Side-chain changes in a nanobody against a Rhodococcus DUF6932 family protein

The target, a DUF6932 family protein from Rhodococcus or one domain of it: MTHTETGDLLLTPGRVRMPIEQVCDVWGFNEHRRELFKELETYLRLISKIITIEAYWLSGTLLTDKEFPSDVDVVLVINDELIENLAGGAKLLVTAEGLQELADRRRLRIDGYILPWMVRPSVAYQAKDEKYLLARGYWDDFWMRLRSVPKGETPVRTCALPRRGYVEVIVNGYR

The starting nanobody, numbered sequentially along its chain: QVQLQESGGGLVQPGGSLRLSCAASGTSFDSLNLGWYRQAPGKERELVASIVLDILPSYAESVEGRFTISRDNVKNTLYLQMNSLKPEDTAMYYCRDFKRGSWGQGTQVTVSS

Predicted starting complex, target first:
Amino acid sequence: MTHTETGDLLLTPGRVRMPIEQVCDVWGFNEHRRELFKELETYLRLISKIITIEAYWLSGTLLTDKEFPSDVDVVLVINDELIENLAGGAKLLVTAEGLQELADRRRLRIDGYILPWMVRPSVAYQAKDEKYLLARGYWDDFWMRLRSVPKGETPVRTCALPRRGYVEVIVNGYR
Amino acid sequence: QVQLQESGGGLVQPGGSLRLSCAASGTSFDSLNLGWYRQAPGKERELVASIVLDILPSYAESVEGRFTISRDNVKNTLYLQMNSLKPEDTAMYYCRDFKRGSWGQGTQVTVSS
């Protein structure tokens, strides 16, 4: 059972693994939302023709009881070695700017971001890990937030509290 | 194995235009990640233009606004429209399929001043 700031449809804090069909069952409760999920499917299908997506993380007002979210917020989790080996136009596509251009040209209401997933067989901390760990922590932090002051006002400490969960959908799996 | 064949090169005066074509022999283009390179005498090959998903073009700074890359999905042919040509554009032009790493044999473009 989930609650919003109004009491309904929020996940408890954390990253919750869920198949996309269940996500659609819970949060696809009107035609507007079902159209956003169809647009997400198209978006992911186009990107998957170019690079393997391991998983994606969903958050934002889509995962609340808000009747008409304006878009879908998604983090694409992609193997870092695949990103480094991209050539040609694919290097431009697999960036924040390229994803925005794709969405704009296809009229998809998707705010997409990329988290390069670093393969780490050793548990020993090394300085090179810092950038990856900060990025991973950044999305985990942001995806659990709910706004606690009106938009445009100075953030307060409660804006940073983990007040909701977010969804992880596995596509090809972490590698 | 896919072999790429460029065509449309030639001799042109500065300010002129040419359209290069690239077609695959043996099989149709199925890659969504294609590009054009050029190599001037004594220089390394450089990427001139690329296109991904048939919708996201990118260009080298030296040709931005003058060259246009496109793909005809019916004919499965990659094009490079070159306008406002300059002597500096003189080079052998190659198409490339980035998915397979394939190259064409090249077509010469000469812009005489």
């Amino acid at each position: 059972m989930t609650h919003t700031e109004t009491g309904d449809l929020l996940l408890t804090p954390g990253r919750v693994r869920m198949p996309i069909e269940q996500v659609c069952d819970v949060w696809g409760f009107n035609e507007h939302r079902r159209e956003l999920f169809k647009e997400l499917e198209t978006y992911l299908r186009l990107i998957s023709k170019i690079i393997t997506i391991e998983a994606y993380w969903l958050s934002g007002t889509l995962l609340t009881d808000k009747e008409f979210p304006s878009d879908v917020d998604v983090v694409l989790v992609i193997n870092d070695e695949l990103i480094e080996n991209l050539a040609g136009g694919a290097k431009l596509l697999v960036t924040a700017e390229g994803l925005q251009e794709l969405a704009d040209r296809r009229r998809l209401r998707i705010d997409g971001y990329i988290l390069p997933w670093m393969v780490r067989p050793s548990v020993a901390y090394q300085a090179k890990d810092e950038k990856y760990l900060l990025a991973r922590g950044y999305w985990d932090d942001f995806w659990m937030r709910l706004r606690s002051v009106p938009k445009g006002e100075t953030p307060v400490r409660t804006c940073a509290l983990p007040r909701r969960g977010y969804v992880e959908v596995i596509v090809n799996g972490y590698r | 194995q896919v072999q790429l064949q460029e065509s449309g090169g030639g001799l042109v005066q500065p300010g002129g235009s040419l359209r290069l074509s690239c077609a695959a022999s043996g099989t149709s283009f199925d890659s969504l990640n294609l590009g054009w390179y050029r190599q001037a005498p004594g220089k390394e090959r450089e990427l001139v233009a690329s296109i991904v998903l048939d919708i996201l073009p990118s260009y080298a700074e030296s040709v931005e606004g003058r060259f246009t890359i496109s793909r005809d999905n019916v004919k499965n042919t990659l094009y490079l429209q070159m306008n406002s040509l300059k002597p500096e554009d003189t080079a052998m032009y190659y198409c490339r399929d980035f998915k397979r790493g394939s190259w064409g044999q090249g077509t010469q473009v000469t812009v005489s001043s």

All structures and changes in binding described here were predicted by computation, not observed.

The first mutant had methionine in place of Leu53, valine in place of Ile55 and isoleucine in place of Phe98. Leu53, in CDR2, had rested against the target's Ile50, Leu93 and Leu102; Ile55 had touched Leu102 and Arg105; Phe98, in CDR3, had met Ala87 and Gly88. The mutant scored below the starting design, which remained the incumbent. Its placement was uncertain, leaving the loss unexplained.

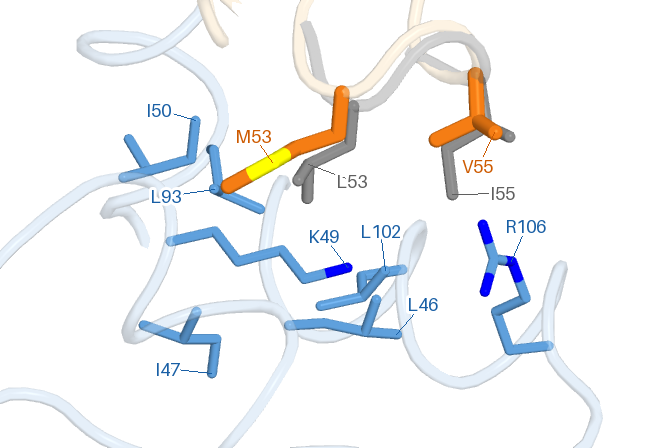
Met53 and Val55 are overlaid on the earlier pose near target Ile50, Leu93 and Leu102, with old side chains gray, new ones orange and target residues blue. The close-ups each come from a single predicted structure, whose polar contacts are dashed; the text counts only contacts that most of the models share.

The second mutant carried phenylalanine in place of Leu56, isoleucine in place of Pro57 and arginine in place of Lys99. Leu56 had touched the target's Leu93 and Glu101, Pro57 had grazed Arg105, and Lys99 had lacked a steady partner. It scored far above the incumbent and replaced it. Phe56 kept leucine's contacts and added target Gly89, Leu92, Gly98 and Leu102, while Ile57 and Arg99 only brushed the surface. The binder's Asn33 lost its hydrogen bonds to the target backbone, and its Ser50 gained one to Gly89. A broad ring filling a largely nonpolar helical patch is the likeliest explanation, though the changes were not separated.

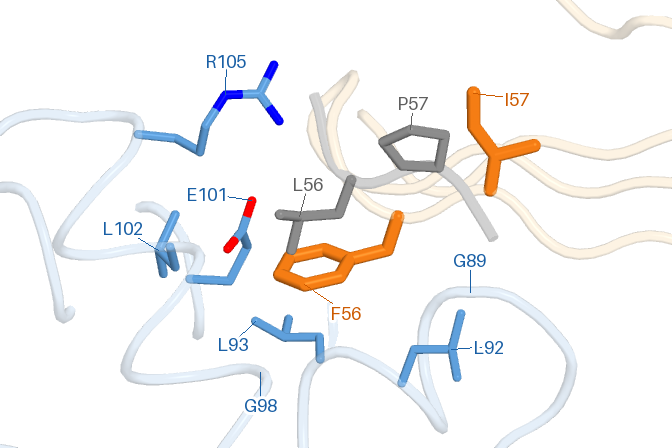
Phe56 and Ile57 replace leucine and proline beside target Leu92, Leu93, Leu102 and Arg105.

Next came glutamine in place of Asp30, serine in place of Ile55 and valine in place of Phe56. Asp30 had made no steady contact, Ile55 had lain against target Leu102 and Arg105, and Phe56 had covered the patch around Leu93. The result fell far below the incumbent, with no reliable binding arrangement. Shrinking two neighboring hydrophobic side chains may have removed too much buried surface.

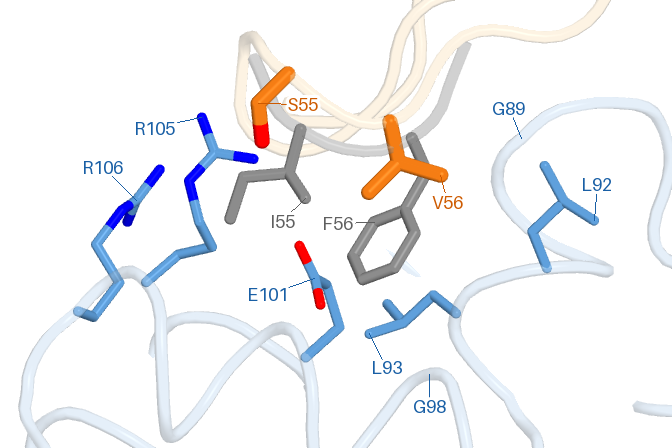
Val56 and Ser55 are superimposed on the earlier pose near target Leu92, Leu93 and Arg105.

The fourth mutant had only arginine in place of Ser58, which had sat against the target's Gly88. It scored far below the incumbent and could not be positioned with confidence. So close to the target backbone, there was probably little room for a long, charged side chain.

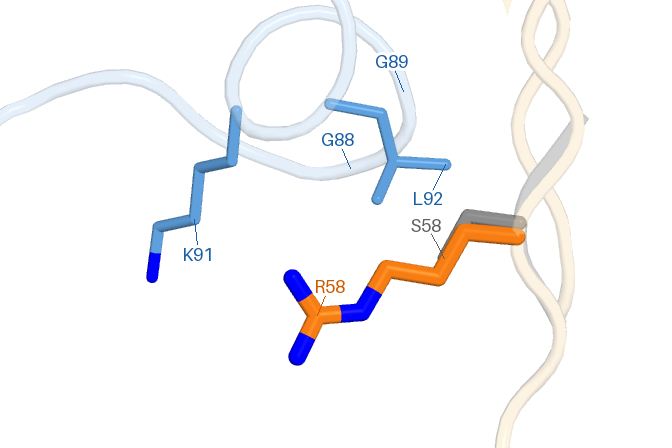
Arg58 replaces serine near target Gly88, Lys91 and Leu92.

Another single change put asparagine in place of Leu53. The leucine had nestled among target Leu46, Ile50, Leu93 and Leu102, its backbone hydrogen-bonded to Arg106. This mutant also came in far below the incumbent, its placement unresolved. Asparagine is close to leucine in size, so the likely cost lay in burying a polar amide among hydrocarbons that offer it no hydrogen bonds.

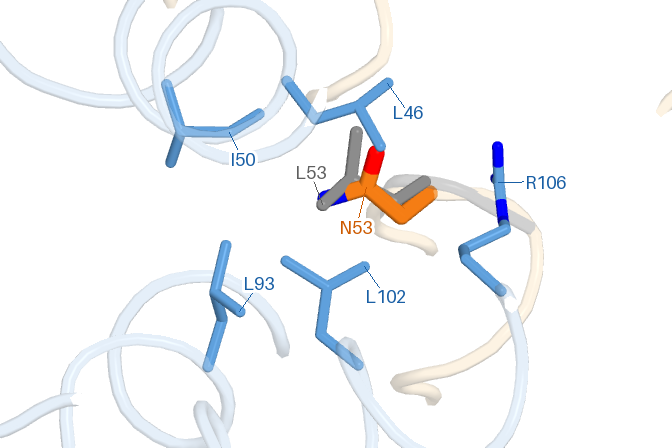
Asn53 replaces leucine among target Leu46, Ile50, Leu93 and Leu102.

The sixth mutant had alanine in place of Val52, a CDR2 residue touching target Ile50, Gly89 and Ala90. It scored above the incumbent and was carried forward. Ala52 touched only Gly89, while the binder's Leu32 regained an earlier contact with target Lys49. Valine's branches may have crowded a tight spot, so that trimming them let the surrounding loops settle.

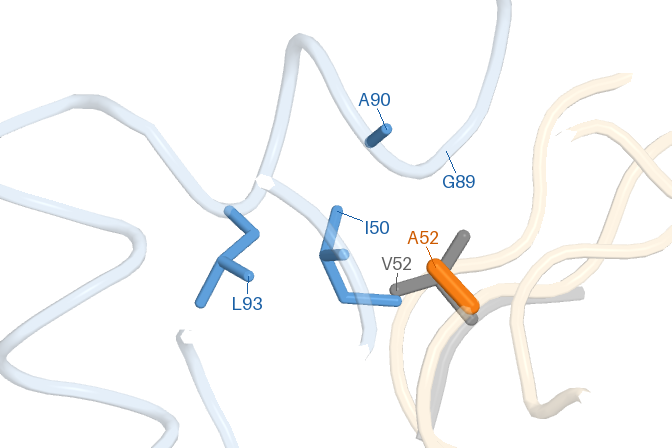
Ala52 replaces valine beside target Ile50, Gly89 and Ala90.

Leucine in place of Phe56, arginine in place of Ile57 and lysine in place of Arg99 followed together. The ring had spanned the target's Leu93 patch, whereas the other two had grazed Leu92 and Lys49, respectively. The combination scored far below the incumbent. Leu56 missed target Gly89 and Leu102, Arg57 still brushed Leu92, and Lys99 held no steady contact. The binder's Leu53 lost its hydrogen bond to Arg106, although Asn33 regained one to Ala87. Poorer coverage at position 56 plausibly contributed.

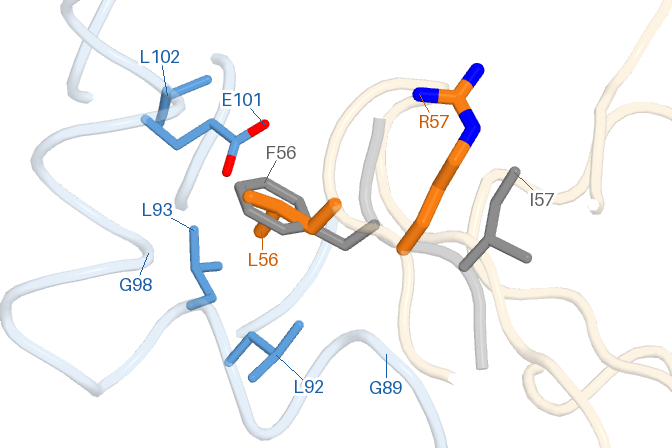
Leu56 and Arg57 replace phenylalanine and isoleucine near target Leu92, Leu93 and Leu102.

The eighth mutant combined glutamine in place of Ala52, arginine in place of Phe56 and tyrosine in place of Ile57. The old residues had met target Gly89, the Leu93 patch and, faintly, Leu92. Its score was far below the incumbent's, and no dependable complex emerged. Crowding at position 52 or a charge among the target's leucines could each have been responsible.

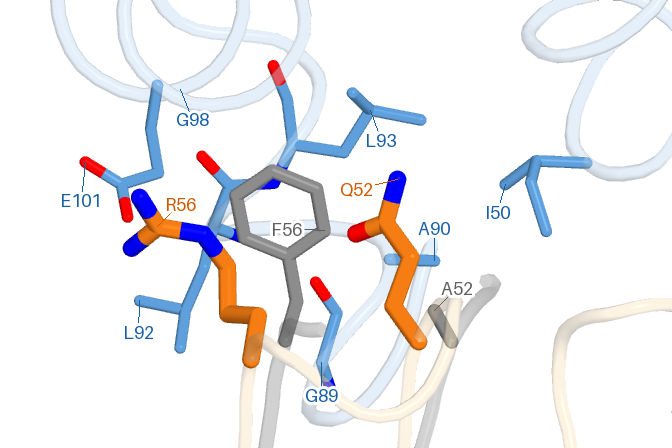
Arg56 and Gln52 are overlaid on the earlier pose near target Gly89, Leu92 and Leu93.

The ninth had aspartate in place of Phe98, whose ring had leaned on target Ala87. It scored above the incumbent and succeeded it. Asp98 made no steady contact, but the neighboring Arg99 now lay along the target's Lys49, Ile50 and Ile51. The benefit therefore seemed indirect: exchanging the ring for a small polar group may have let CDR3 present its arginine more fully.

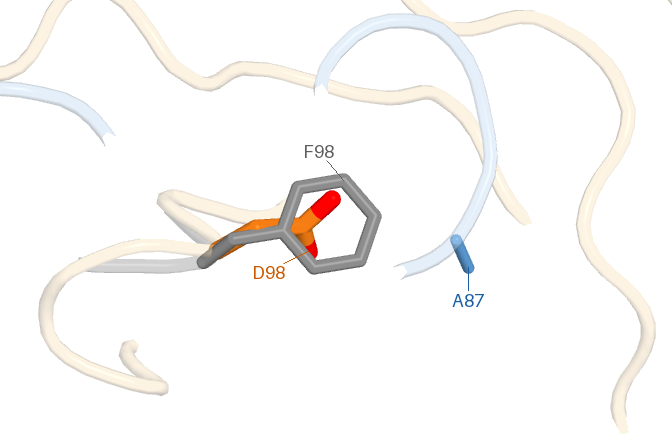
Asp98 replaces phenylalanine near target Ala87.

The tenth brought arginine in place of Asn33, leucine in place of Ile57 and glutamine in place of Arg99. Asn33 had touched target Ile50, and Ile57 had skimmed Leu92. Besides its packing, Arg99 had by now been hydrogen-bonded to target Thr52 and the backbone of Ser48. The mutant landed far below the incumbent. Arg33 bonded to the backbone of target Ile50 and reached Ala90, and Leu57 behaved like isoleucine, but Gln99 merely brushed Lys49. The new contacts apparently could not make up for those lost with Arg99.

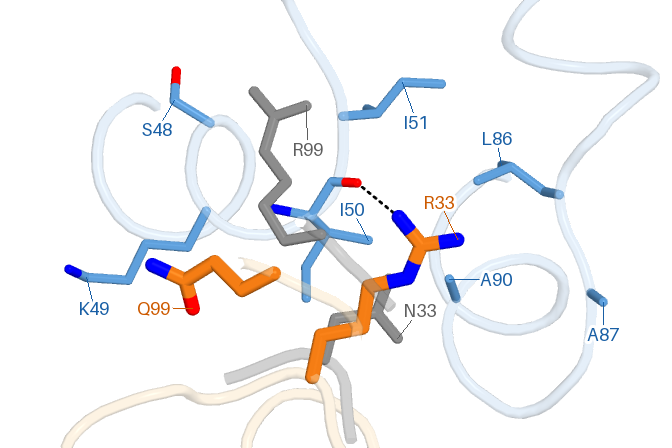
Gln99 and Arg33 replace arginine and asparagine near target Ser48, Lys49, Ile50 and Ala90.

Three changes in CDR1 came next: aspartate in place of Ser28, serine in place of Phe29 and alanine in place of Leu32. Only Leu32 had held a steady contact, with target Lys49. This mutant scored above the incumbent and took its place. Ala32 still touched Lys49 and the other two remained unengaged, so the contacts did not explain the gain.

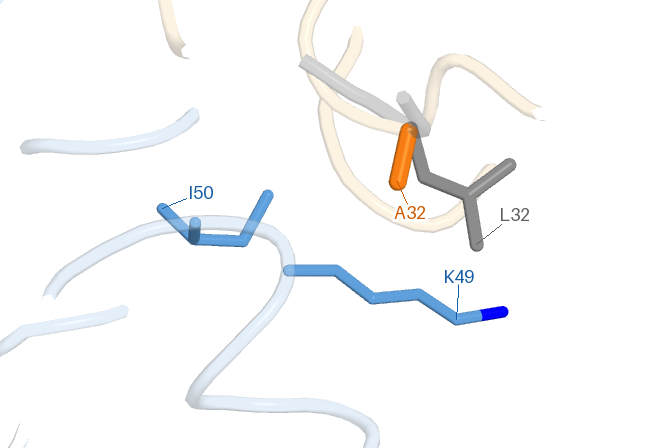
Ala32 replaces leucine beside target Lys49 and Ile50.

The twelfth mutant had arginine in place of Ala52, which had rested on target Gly89. It scored far below the incumbent and had no well-defined position on the target. With alanine already preferred to valine, the result suggested a site too cramped for large side chains, although the added charge may also have mattered.

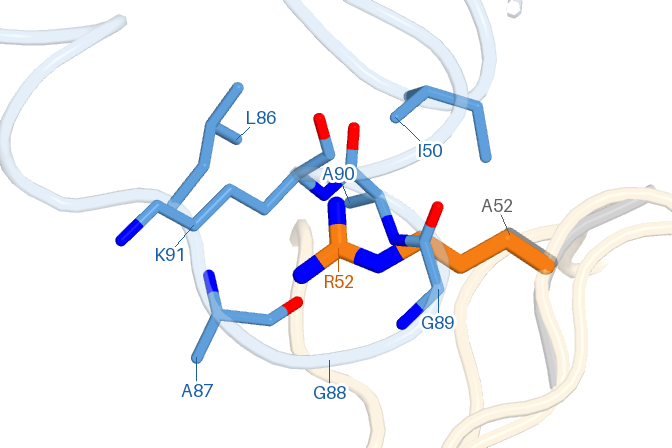
Arg52, replacing alanine, is superimposed on the earlier pose near target Ile50, Gly89 and Ala90.

The thirteenth carried phenylalanine in place of Leu53, threonine in place of Ser58 and glutamate in place of Arg99. The old residues had engaged, respectively, the target's hydrophobic cluster around Ile50, its Gly88 and its stretch from Ser48 to Thr52. The score dropped far below the incumbent's. Phe53 stayed in the cluster and added target Lys49 but lost the backbone bond to Arg106, while Thr58 added Leu92. Glu99 touched only Lys49. The lost hydrogen bonds probably outweighed the extra packing.

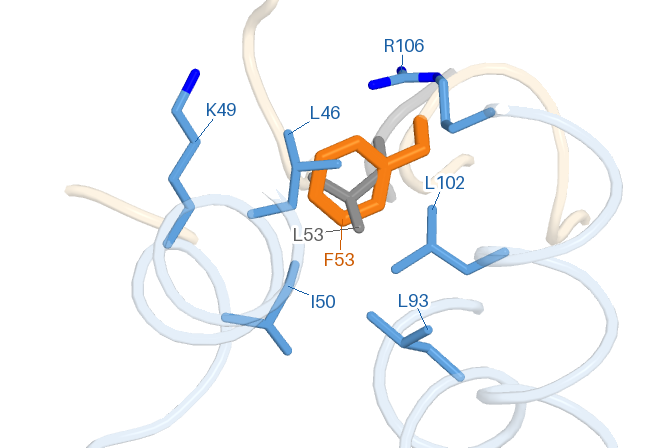
Phe53 replaces leucine among target Leu46, Lys49, Ile50, Leu93 and Leu102.

Phenylalanine in place of Leu53 appeared again, with tryptophan in place of Ser50 and methionine in place of Arg99. Leu53 and Arg99 had held the contacts just described, and the binder's Ser50 had hydrogen-bonded to the backbone of target Gly89. This mutant too scored far below the incumbent, and its binding mode was uncertain. Tryptophan's bulk and methionine's lack of hydrogen-bond donors were both plausible causes.

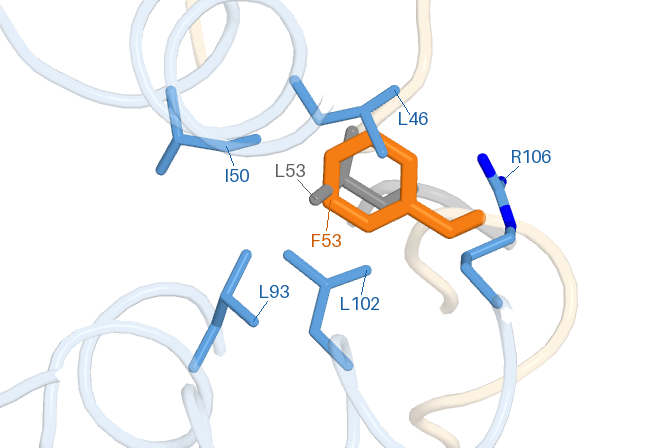
Phe53 stands in for leucine near target Leu46, Ile50, Leu102 and Arg106.

The fifteenth mutant applied leucine in place of Phe56, arginine in place of Ile57 and lysine in place of Arg99 to the newer incumbent. Phe56 had still covered the target's Leu93 patch and Ile57 had grazed Leu92, but Arg99 had become fully engaged. Again the set scored far below. Leu56 lost target Gly89, Gly98 and Leu102, and Arg57 gained nothing. Lys99 kept Ser48 and Lys49 but lost Ile50, Ile51 and Thr52, suggesting that positive charge alone could not substitute for arginine's broad guanidinium group.

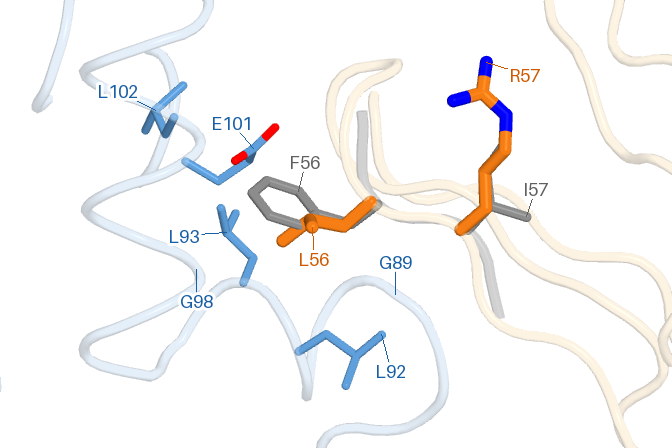
Leu56 and Arg57 stand in for phenylalanine and isoleucine near target Gly89, Leu92, Leu93 and Leu102.

The eleventh mutant was thus the best overall, scoring far above the start with a confidently predicted interface. It had accumulated Asp28, Ser29, Ala32, Ala52, Phe56, Ile57, Asp98 and Arg99.

Its sequence was: QVQLQESGGGLVQPGGSLRLSCAASGTDSDSANLGWYRQAPGKERELVASIALDIFISYAESVEGRFTISRDNVKNTLYLQMNSLKPEDTAMYYCRDDRRGSWGQGTQVTVSS

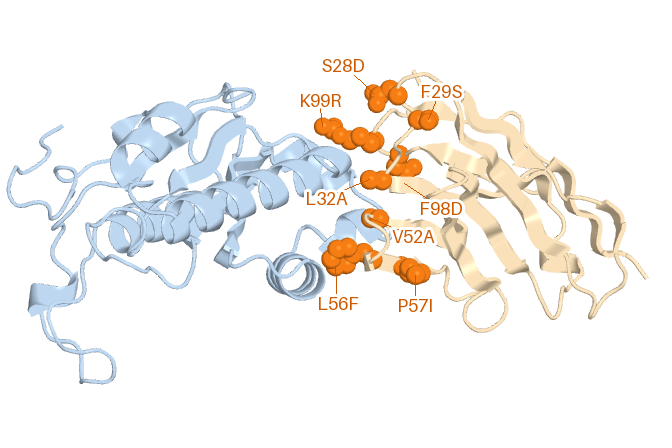
The final complex shows the target in pale blue, the binder in pale orange and side chains differing from the start as orange spheres.

Against this target, the predictions favored a hydrophobic CDR2: leucine at binder position 53 among the target's Leu46, Ile50, Leu93 and Leu102, and phenylalanine at 56 across Leu92, Leu93, Gly98 and Leu102. Small residues suited the approach to target Gly88 and Gly89, with alanine at 52 and serines at 50 and 58. In CDR3 they favored arginine at 99 along target Ser48 to Thr52, preceded by aspartate rather than phenylalanine. Supporting contacts came from the binder's Ile55, against Arg105 and Arg106, and its Asp30, salt-bridged to Lys49 in the final model.

The clearest things to avoid, each tested alone, were a polar amide at 53 and a long, charged side chain at 52 or 58. Giving up Phe56 or Arg99 also consistently accompanied weaker predicted binding, though always alongside other changes.